Nanobody mutations against a Chlorobiales PIN family toxin

The target was the PIN family toxin component of a toxin-antitoxin system from a Chlorobiales bacterium.

Target sequence: MKNYQIVVDTNVVISGVRSKDGASALLLERIGQANFTLNISIQLFLEYEEKLHEKTNLEKDEIEKLLAFIFGHATIYESVTRRRPLLSDADDEMIAELALEAKCDAIVTYNKRHFKEIEKFGIEVLNAKECLQQIGVIT

Starting nanobody, numbered sequentially along the chain: EVQLVESGGGQVETGGSLRLSCQASGSTSSLSMMAWFRQRPGKEREFVATIFGSTGVTTYGSSVKGRFTISRDNAKSTVYLQMNSLKPEDTAVYYCYASEGTEESWGQGTQVTVSS

Computed backbone of the complex, before any changes:
């Protein structure tokens, strides 16, 4: 069975760290446990690291352990081909370009409005709860 | 700014071993992570291994896990890639990578060729 291919926006990672009982946290816990594959680029990794330092109280070693866990279970892209802009925000464009390059089934984000233009390429735009429902982890 | 120089590449037979080195110079005191990527003929550059700066935690790409080992010598500002049980599909240019915050650096690459 083909795993569900996703890209996770940084705000979902931050939410999962800041609220241990929520859908974002559950999604992060299920990385590596089947039902989906995370796709990440170096640029997205650098944004994760930056925002984890800025917006959470995790210590440096805790951030490094989380990132190493993600790297060990994700498909990693050194870079993605820049395309003509589809979106107005450069950080959102990076996520959209990765999702296109990886031929993902979904982008998981709390800023769904920002990714509306990508849906025409057959990529769903879901929040963490919707993603968990899609992959059968919750009802 | 960090400058990275790879060495240790060469030609080896299937089943053999090589050890790559990546020497970092410049402002190296706060590197977040160092990594190896490779570019096989006709393919995009792909992740091989990483080592994180403060914890020393390592992670490997699935195609090399169990055969390759990344390590570092902080006194020499050097990261190593020990490559064992080499296969022809490991033939590639191997690139050293380092990041510190938002800055990233790449080495020039070193060729590894694994013959039958």
């Amino acid at each position: 069975m083909k795993n569900y291919q996703i890209v996770v926006d940084t705000n979902v990672v931050i939410s999962g760290v800041r609220s241990k009982d929520g859908a974002s946290a559950l999604l992060l816990e299920r990385i590596g446990q089947a039902n989906f594959t995370l796709n990440i680029s170096i640029q997205l990794f650098l944004e994760y690291e930056e925002k984890l330092h800025e917006k959470t109280n995790l210590e440096k070693d805790e951030i490094e352990k989380l990132l190493a866990f993600i790297f060990g279970h994700a498909t990693i892209y050194e870079s993605v081909t820049r395309r003509r802009p589809l979106l107005s925000d450069a950080d959102d464009e990076m996520i959209a370009e990765l999702a296109l390059e990886a031929k993902c089934d979904a982008i998981v984000t709390y800023n769904k409005r920002h990714f509306k233009e990508i849906e025409k390429f057959g990529i769903e735009v879901l929040n963490a709860k919707e993603c968990l429902q899609q992959i059968g982890v919750i009802t | 700014e960090v400058q990275l120089v790879e060495s240790g590449g060469g030609q080896v037979e299937t089943g053999g071993s090589l050890r790559l080195s990546c020497q970092a110079s410049g402002s190296t005191s706060s590197l977040s992570m160092m990594a190896w990527f490779r570019q096989r003929p006709g393919k995009e550059r792909e992740f091989v291994a990483t080592i994180f700066g403060s914890t020393g935690v390592t992670t490997y790409g699935s195609s090399v896990k169990g055969r390759f080992t990344i390590s570092r010598d902080n006194a020499k500002s050097t990261v190593y890639l020990q490559m064992n049980s080499l296969k022809p599909e490991d033939t590639a240019v191997y690139y050293c990578y380092a990041s510190e915050g938002t800055e990233e650096s790449w080495g020039q690459g070193t060729q590894v060729t694994v013959s039958s």

All structures and outcomes here were predicted by a model, and none was checked experimentally.

1. The first candidate was M33V+S99F. The binder's Met33 (CDR1) rested on target Phe45, and its Ser99 (CDR3) grazed target Leu46. With these mutations, predicted affinity fell sharply from that of the parent, the starting design. No reliable binding pose emerged. Valine may have been too short to reach Phe45, or phenylalanine too bulky.

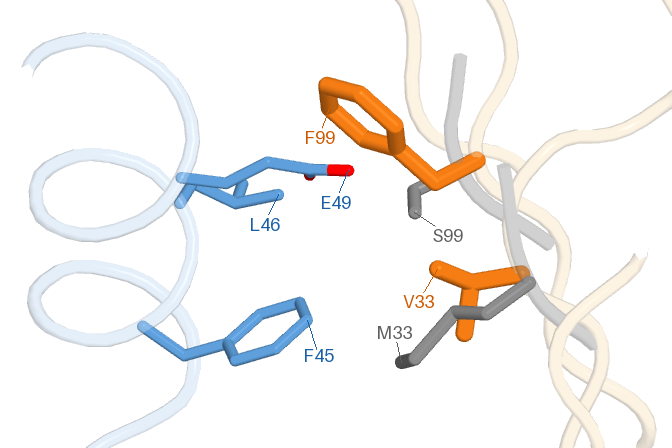
M33V+S99F overlaid on the parent's pose near target Phe45, Leu46 and Glu49, with old side chains gray, new ones orange and target residues blue. Each close-up shows one of several predicted models, with close polar atoms joined by dashes; the text follows the consensus of the predictions, so the two can differ.

2. In F52H+E104W, the binder's Phe52 (CDR2) had nestled against target Phe45, Glu64, Leu67 and Ala68, while its Glu104 (CDR3) had brushed target Ile42 and Leu46. The pair weakened modelled binding, and the model could not place the binder with confidence. Histidine is more polar than phenylalanine and plausibly suited that largely greasy patch less well, though tryptophan could also have contributed.

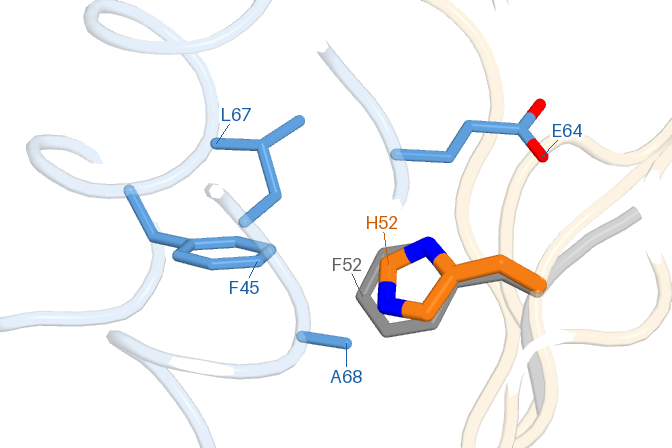
F52H beside target Phe45, Glu64, Leu67 and Ala68.

3. Y97R+S99G replaced the binder's Tyr97 (CDR3), which lay against target Ile42, and Ser99, at the edge of target Leu46. Computationally, this candidate bound far less favorably than the parent. Its pose was uncertain. Putting a charge against isoleucine was a likely cost, and glycine may have loosened the loop.

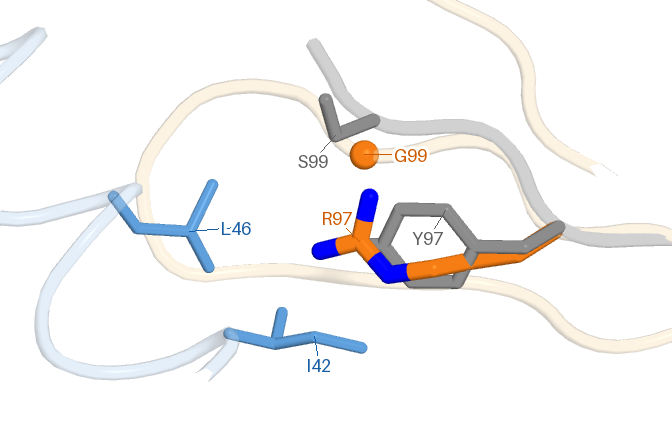
Y97R+S99G overlaid on the parent's pose near target Ile42 and Leu46.

4. M33L+Y97S changed the binder residues covering target Phe45 and Ile42, respectively. Once both were introduced, binding was predicted to weaken greatly, and no dependable pose remained. Serine offers little of tyrosine's nonpolar surface, and branched leucine may fit differently from flexible methionine. Either could have been responsible.

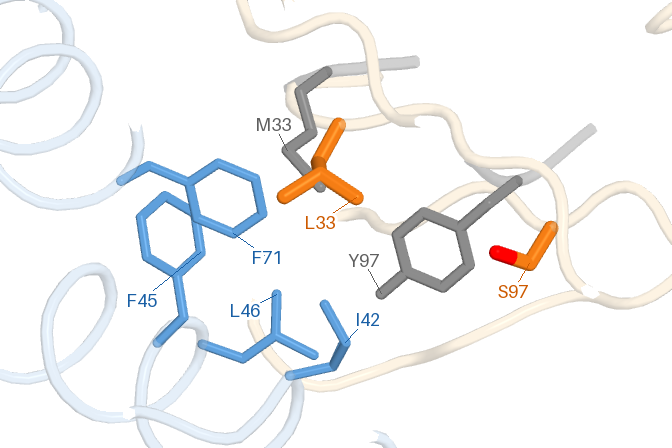
M33L+Y97S with target Ile42, Phe45, Leu46 and Phe71.

5. E100R+T102S altered CDR3, where Glu100 had no stable partner and Thr102 skimmed target Glu50. Expected affinity stayed about the same, so the parent was kept. The binder's Arg100 also found no partner, and its Ser102 only grazed target Leu46. Even a charge reversal apparently mattered little away from the interface.

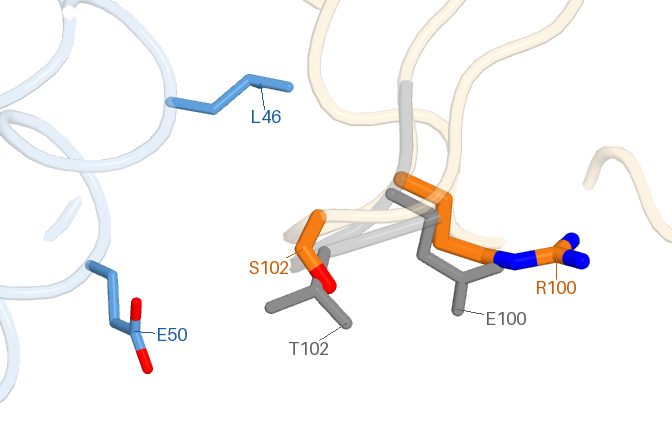
E100R+T102S with target Leu46 and Glu50.

6. S32I+F52K replaced the binder's Ser32 (CDR1), lightly touching target Glu49 and Glu64, and Phe52, seated on the patch around target Phe45. The modelled effect was much weaker binding, with no trustworthy pose. Despite the nearby acid, lysine was probably a poor substitute for a ring among nonpolar residues, while isoleucine could offer the glutamates no side-chain hydrogen bond.

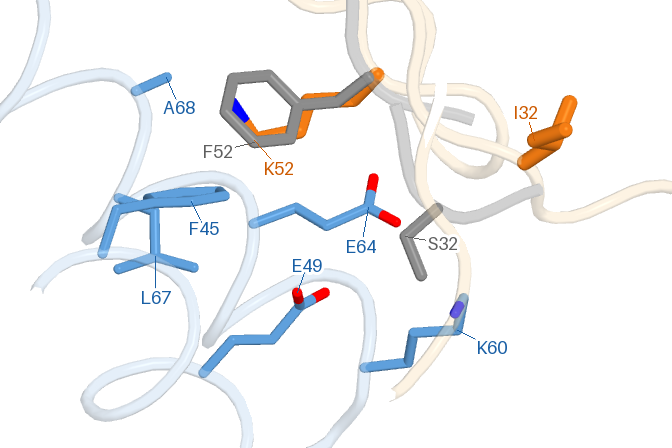
S32I+F52K overlaid on the parent's pose near target Phe45, Glu49, Lys60, Glu64, Leu67 and Ala68.

7. In G53Y+S99T, the binder's Gly53 (CDR2) and Ser99 had made only glancing contact with target Glu64 and Leu46, respectively. In the calculation, this candidate bound comparably to the parent and was not adopted. Binder Tyr53 still just brushed Glu64. Thr99 settled against Leu46, but binder Thr59 lost target Phe71, so small changes may have cancelled.

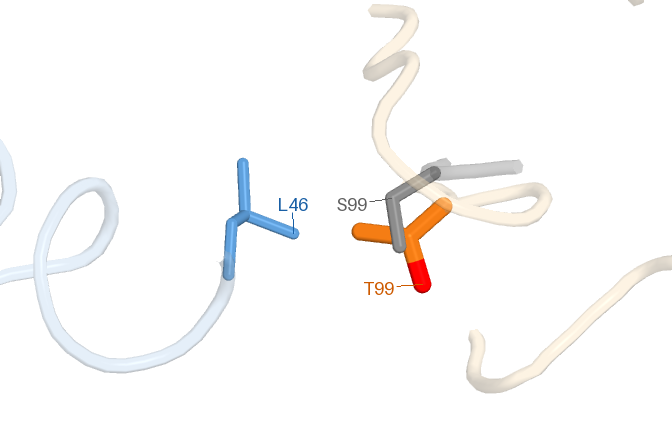
S99T beside target Leu46.

8. Next came S54R+T102R. The binder's Ser54 (CDR2) hydrogen-bonded to target Glu64 through both side chain and backbone, and its Thr102 skimmed target Glu50. With the two arginines in place, binding was predicted to improve greatly, and this became the parent. Arg102 lay along target Glu47 and Glu50, forming a salt bridge with the latter. Arg54 kept the backbone bond and leaned on target Glu64 and Lys60, despite the lysine's like charge. Binder Glu104 also settled onto target Leu46. Long, positive side chains probably suited these acidic stretches, though their shares could not be separated.

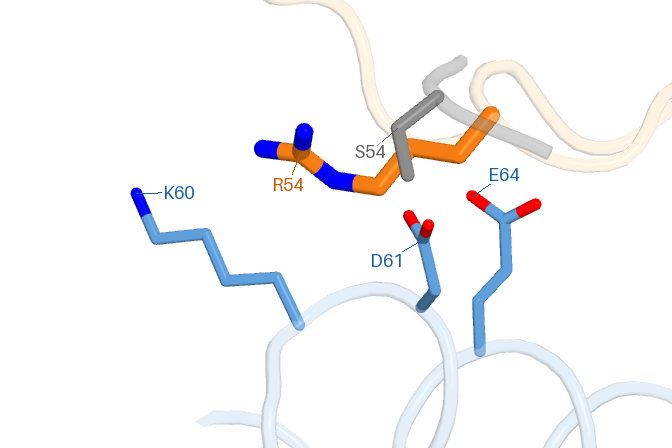
S54R with target Lys60, Asp61 and Glu64.

9. S99N+E103V changed the binder's Ser99, which brushed target Phe45 and Leu46, and Glu103 (CDR3), which had no lasting contact. Predicted affinity rose, and both mutations were carried forward. Asn99 rested on Leu46 and hydrogen-bonded to target Glu49, while Val103 stayed unengaged. The amide was the more visible explanation, but removing a negative charge near an acidic surface may also have helped.

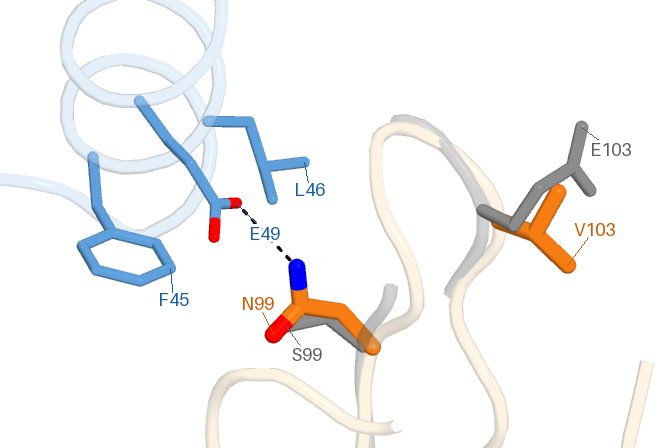
S99N+E103V with target Phe45, Leu46 and Glu49.

10. R54G+E104Q came next. In this parent, the binder's Arg54 lay against target Lys60 and Glu64 and formed a salt bridge with target Asp61, while its Glu104 sat on target Leu46. The mutations greatly weakened computed binding. Gln104 kept its contact, but Gly54 retained only the backbone bond to Glu64, and binder Gly53 lost its own. Losing the arginine's packing and charge seemed the likelier cause.

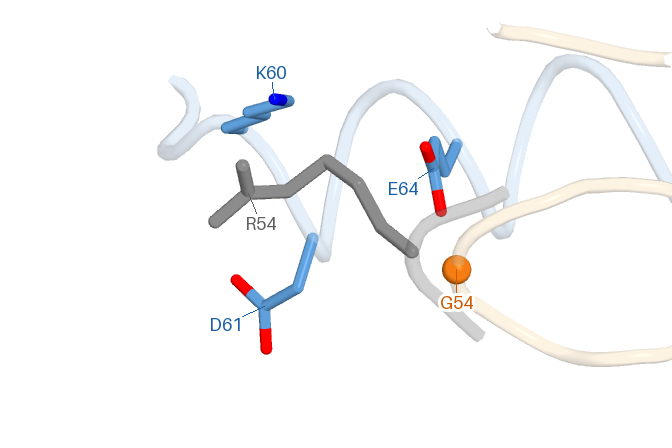
R54G with target Lys60, Asp61 and Glu64.

11. R54G+N99D removed the same arginine along with the binder's Asn99, which touched target Leu46 and hydrogen-bonded to target Glu49. Computationally, the candidate bound far worse than the parent. Asp99 still met Leu46 but put a negative charge beside Glu49 in place of the hydrogen bond. The salt bridge to target Asp61 vanished, as did binder Thr55's bonds to target Glu64. Repulsion probably compounded the loss of arginine.

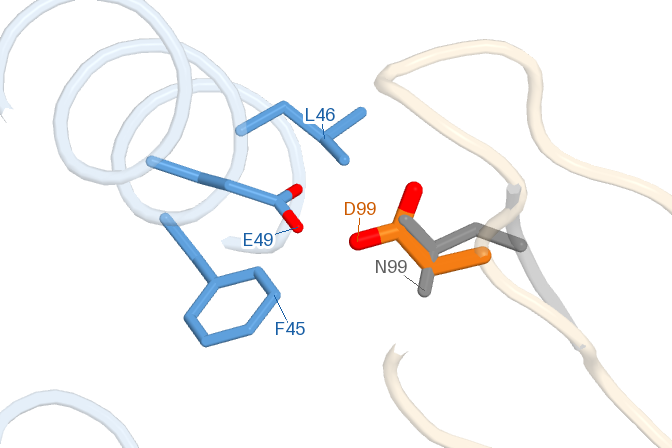
N99D with target Phe45, Leu46 and Glu49.

12. In R102L+E104R, both original binder residues touched target Leu46, and Arg102 also paired with target Glu50. When these mutations were introduced, predicted binding dropped steeply and the pose became unreliable. Leucine cannot form a salt bridge, and an arginine two positions along apparently did not compensate.

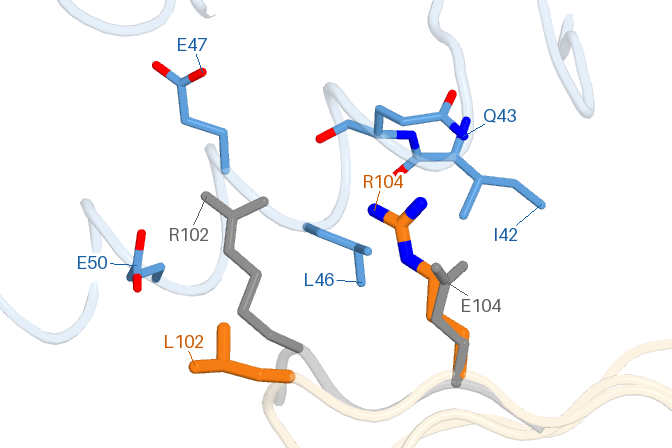
R102L+E104R overlaid on the parent's pose near target Ile42, Gln43, Leu46, Glu47 and Glu50.

13. G56R+E104F replaced the binder's Gly56 (CDR2), which grazed target Glu64, and Glu104, which rested on target Leu46. Expected affinity decreased sharply. Arg56 found no stable partner, and Phe104 simply kept the Leu46 contact. Elsewhere some packing was gained and some lost, and binder Gly53's backbone bond to Glu64 disappeared. The contacts did not clearly explain so large a drop, though the CDR2 turn may have needed glycine.

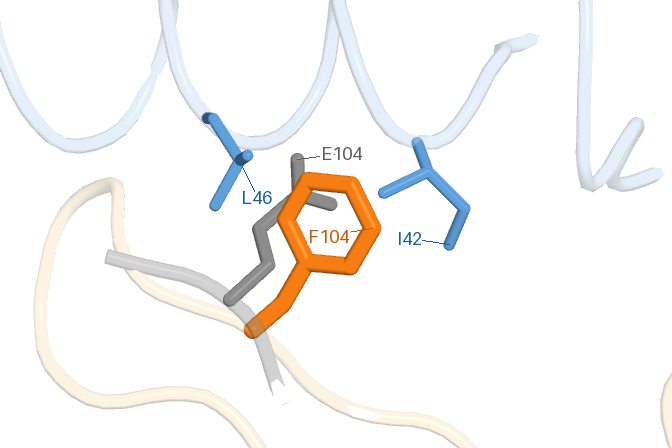
E104F with target Ile42 and Leu46.

14. S32D+G56I changed the binder's Ser32, by now hydrogen-bonded to target Glu49, and Gly56, at the fringe of target Glu64. The predicted result was far weaker binding, without a credible pose. Aspartate would have faced another acid, and branched isoleucine might have strained the turn.

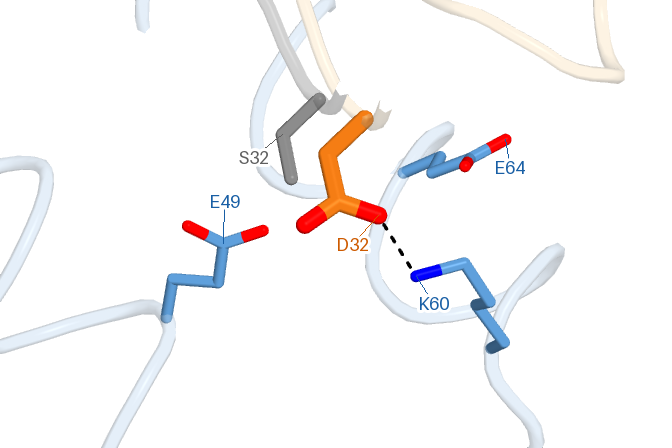
S32D with target Glu49, Lys60 and Glu64.

15. In M34T+N99F, the binder's Met34 (CDR1) had no regular target contact, whereas its Asn99 engaged target Leu46 and Glu49. In the model, this candidate bound much less well than the parent. Thr34 stayed out of contact. Phe99 spread across target Phe45, Leu46 and Glu49, but the hydrogen bonds to Glu49 from binder positions 99 and 32 were both gone. Extra packing apparently did not replace them, although threonine could also have disturbed the nanobody's core.

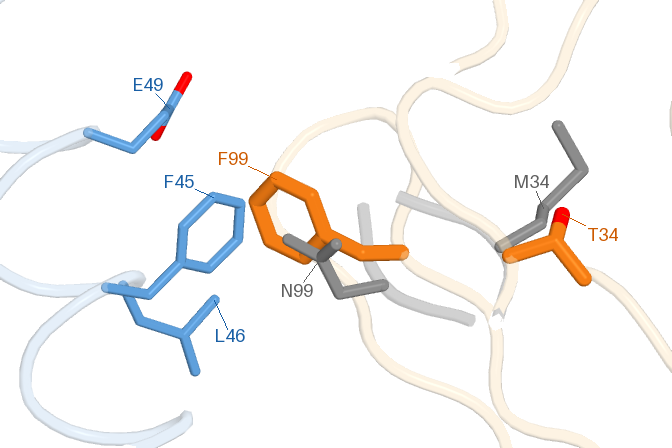
M34T+N99F with target Phe45, Leu46 and Glu49.

16. M34I+V57D replaced the binder's unengaged Met34 and its Val57 (CDR2), which sat on target Ala68. With these introduced, binding was predicted to improve, and the candidate became the parent. Asp57 kept the Ala68 contact and added packing and a salt bridge with target Lys65, while binder Thr59 regained target Phe71. The charge pair was the likely benefit, although an indirect effect of Ile34, which made no steady contact, remained possible.

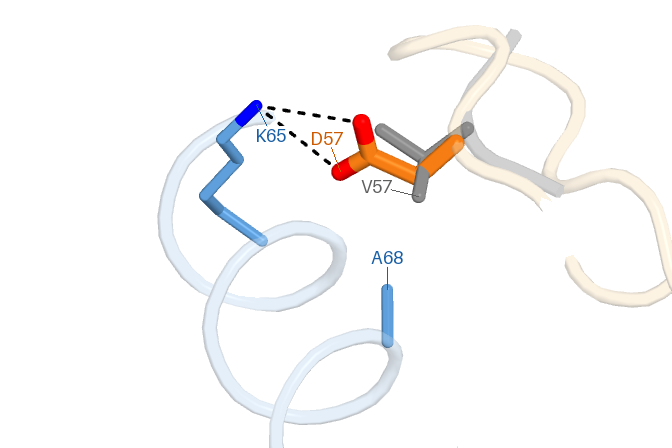
V57D with target Lys65 and Ala68.

17. G53Y+R102Y changed the binder's Gly53, just brushing target Glu64, and Arg102, which lay on target Leu46 and paired with target Glu50. Computed affinity fell far below the parent's, and no convincing pose was found. Since G53Y had been tolerated in candidate 7, albeit in a different background, suspicion fell mainly on the lost salt bridge.

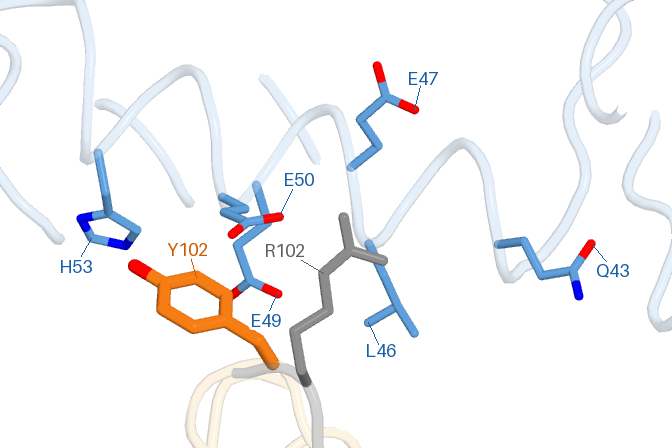
R102Y with target Gln43, Leu46, Glu47, Glu49, Glu50 and His53.

18. T55I+T59L replaced two CDR2 threonines. Thr55 lay against target Glu64 and Lys65, with a backbone bond to Glu64, and Thr59 against target Phe71 and Gly72. The pair greatly weakened modelled binding and left the pose in doubt. Larger, purely nonpolar side chains may have crowded the target helix, but neither was tested alone.

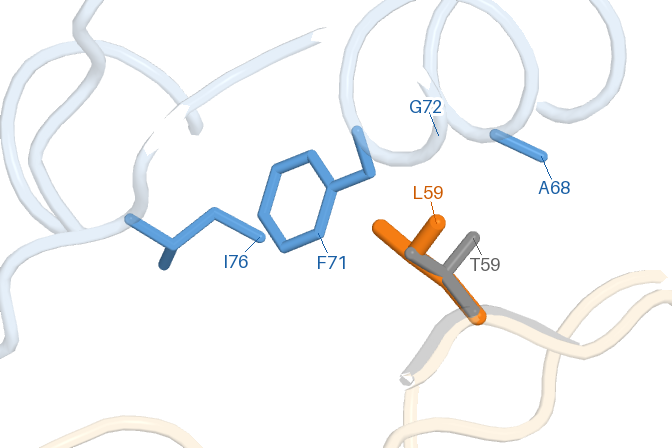
T59L overlaid on the parent's pose near target Ala68, Phe71, Gly72 and Ile76.

The best design was candidate 16, carrying M34I+S54R+V57D+S99N+R102 in place of Thr102+E103V. It was predicted to bind far better than the starting nanobody, with a confidently modelled interface.

Final sequence: EVQLVESGGGQVETGGSLRLSCQASGSTSSLSMIAWFRQRPGKEREFVATIFGRTGDTTYGSSVKGRFTISRDNAKSTVYLQMNSLKPEDTAVYYCYANEGRVESWGQGTQVTVSS

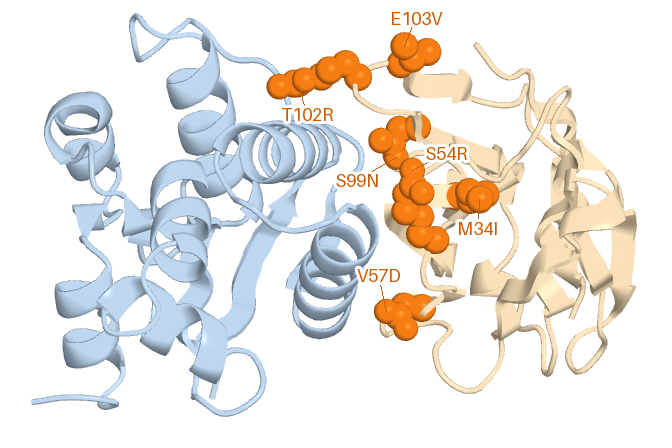
The final complex, with the target pale blue, the binder pale orange and side chains that differ from the start as orange spheres.

The predictions favored preserving a nonpolar center. Binder Met33, Phe52 and Tyr97 covered target Ile42, Phe45, Ala68 and Phe71, supported by framework Phe37, Phe47 and Trp106, which extended the contact to target Ile76 and Glu78. Around it, they favored matching the local charge: arginine at binder position 54 for target Asp61 or Glu64, arginine at 102 for target Glu50, and aspartate at 57 for target Lys65. Target Glu49 was best served by small, neutral hydrogen-bond donors, the binder's Ser32 and Asn99.

Because mutations came in pairs, these assignments were inferences. The predictions argued against shrinking the central side chains or making them more polar, putting acids beside target Glu49, placing phenylalanine at binder position 99, or giving up either arginine. They also favored leaving the binder's Thr55, Gly56, Thr59 and Glu104 alone, since every candidate that changed one fared worse.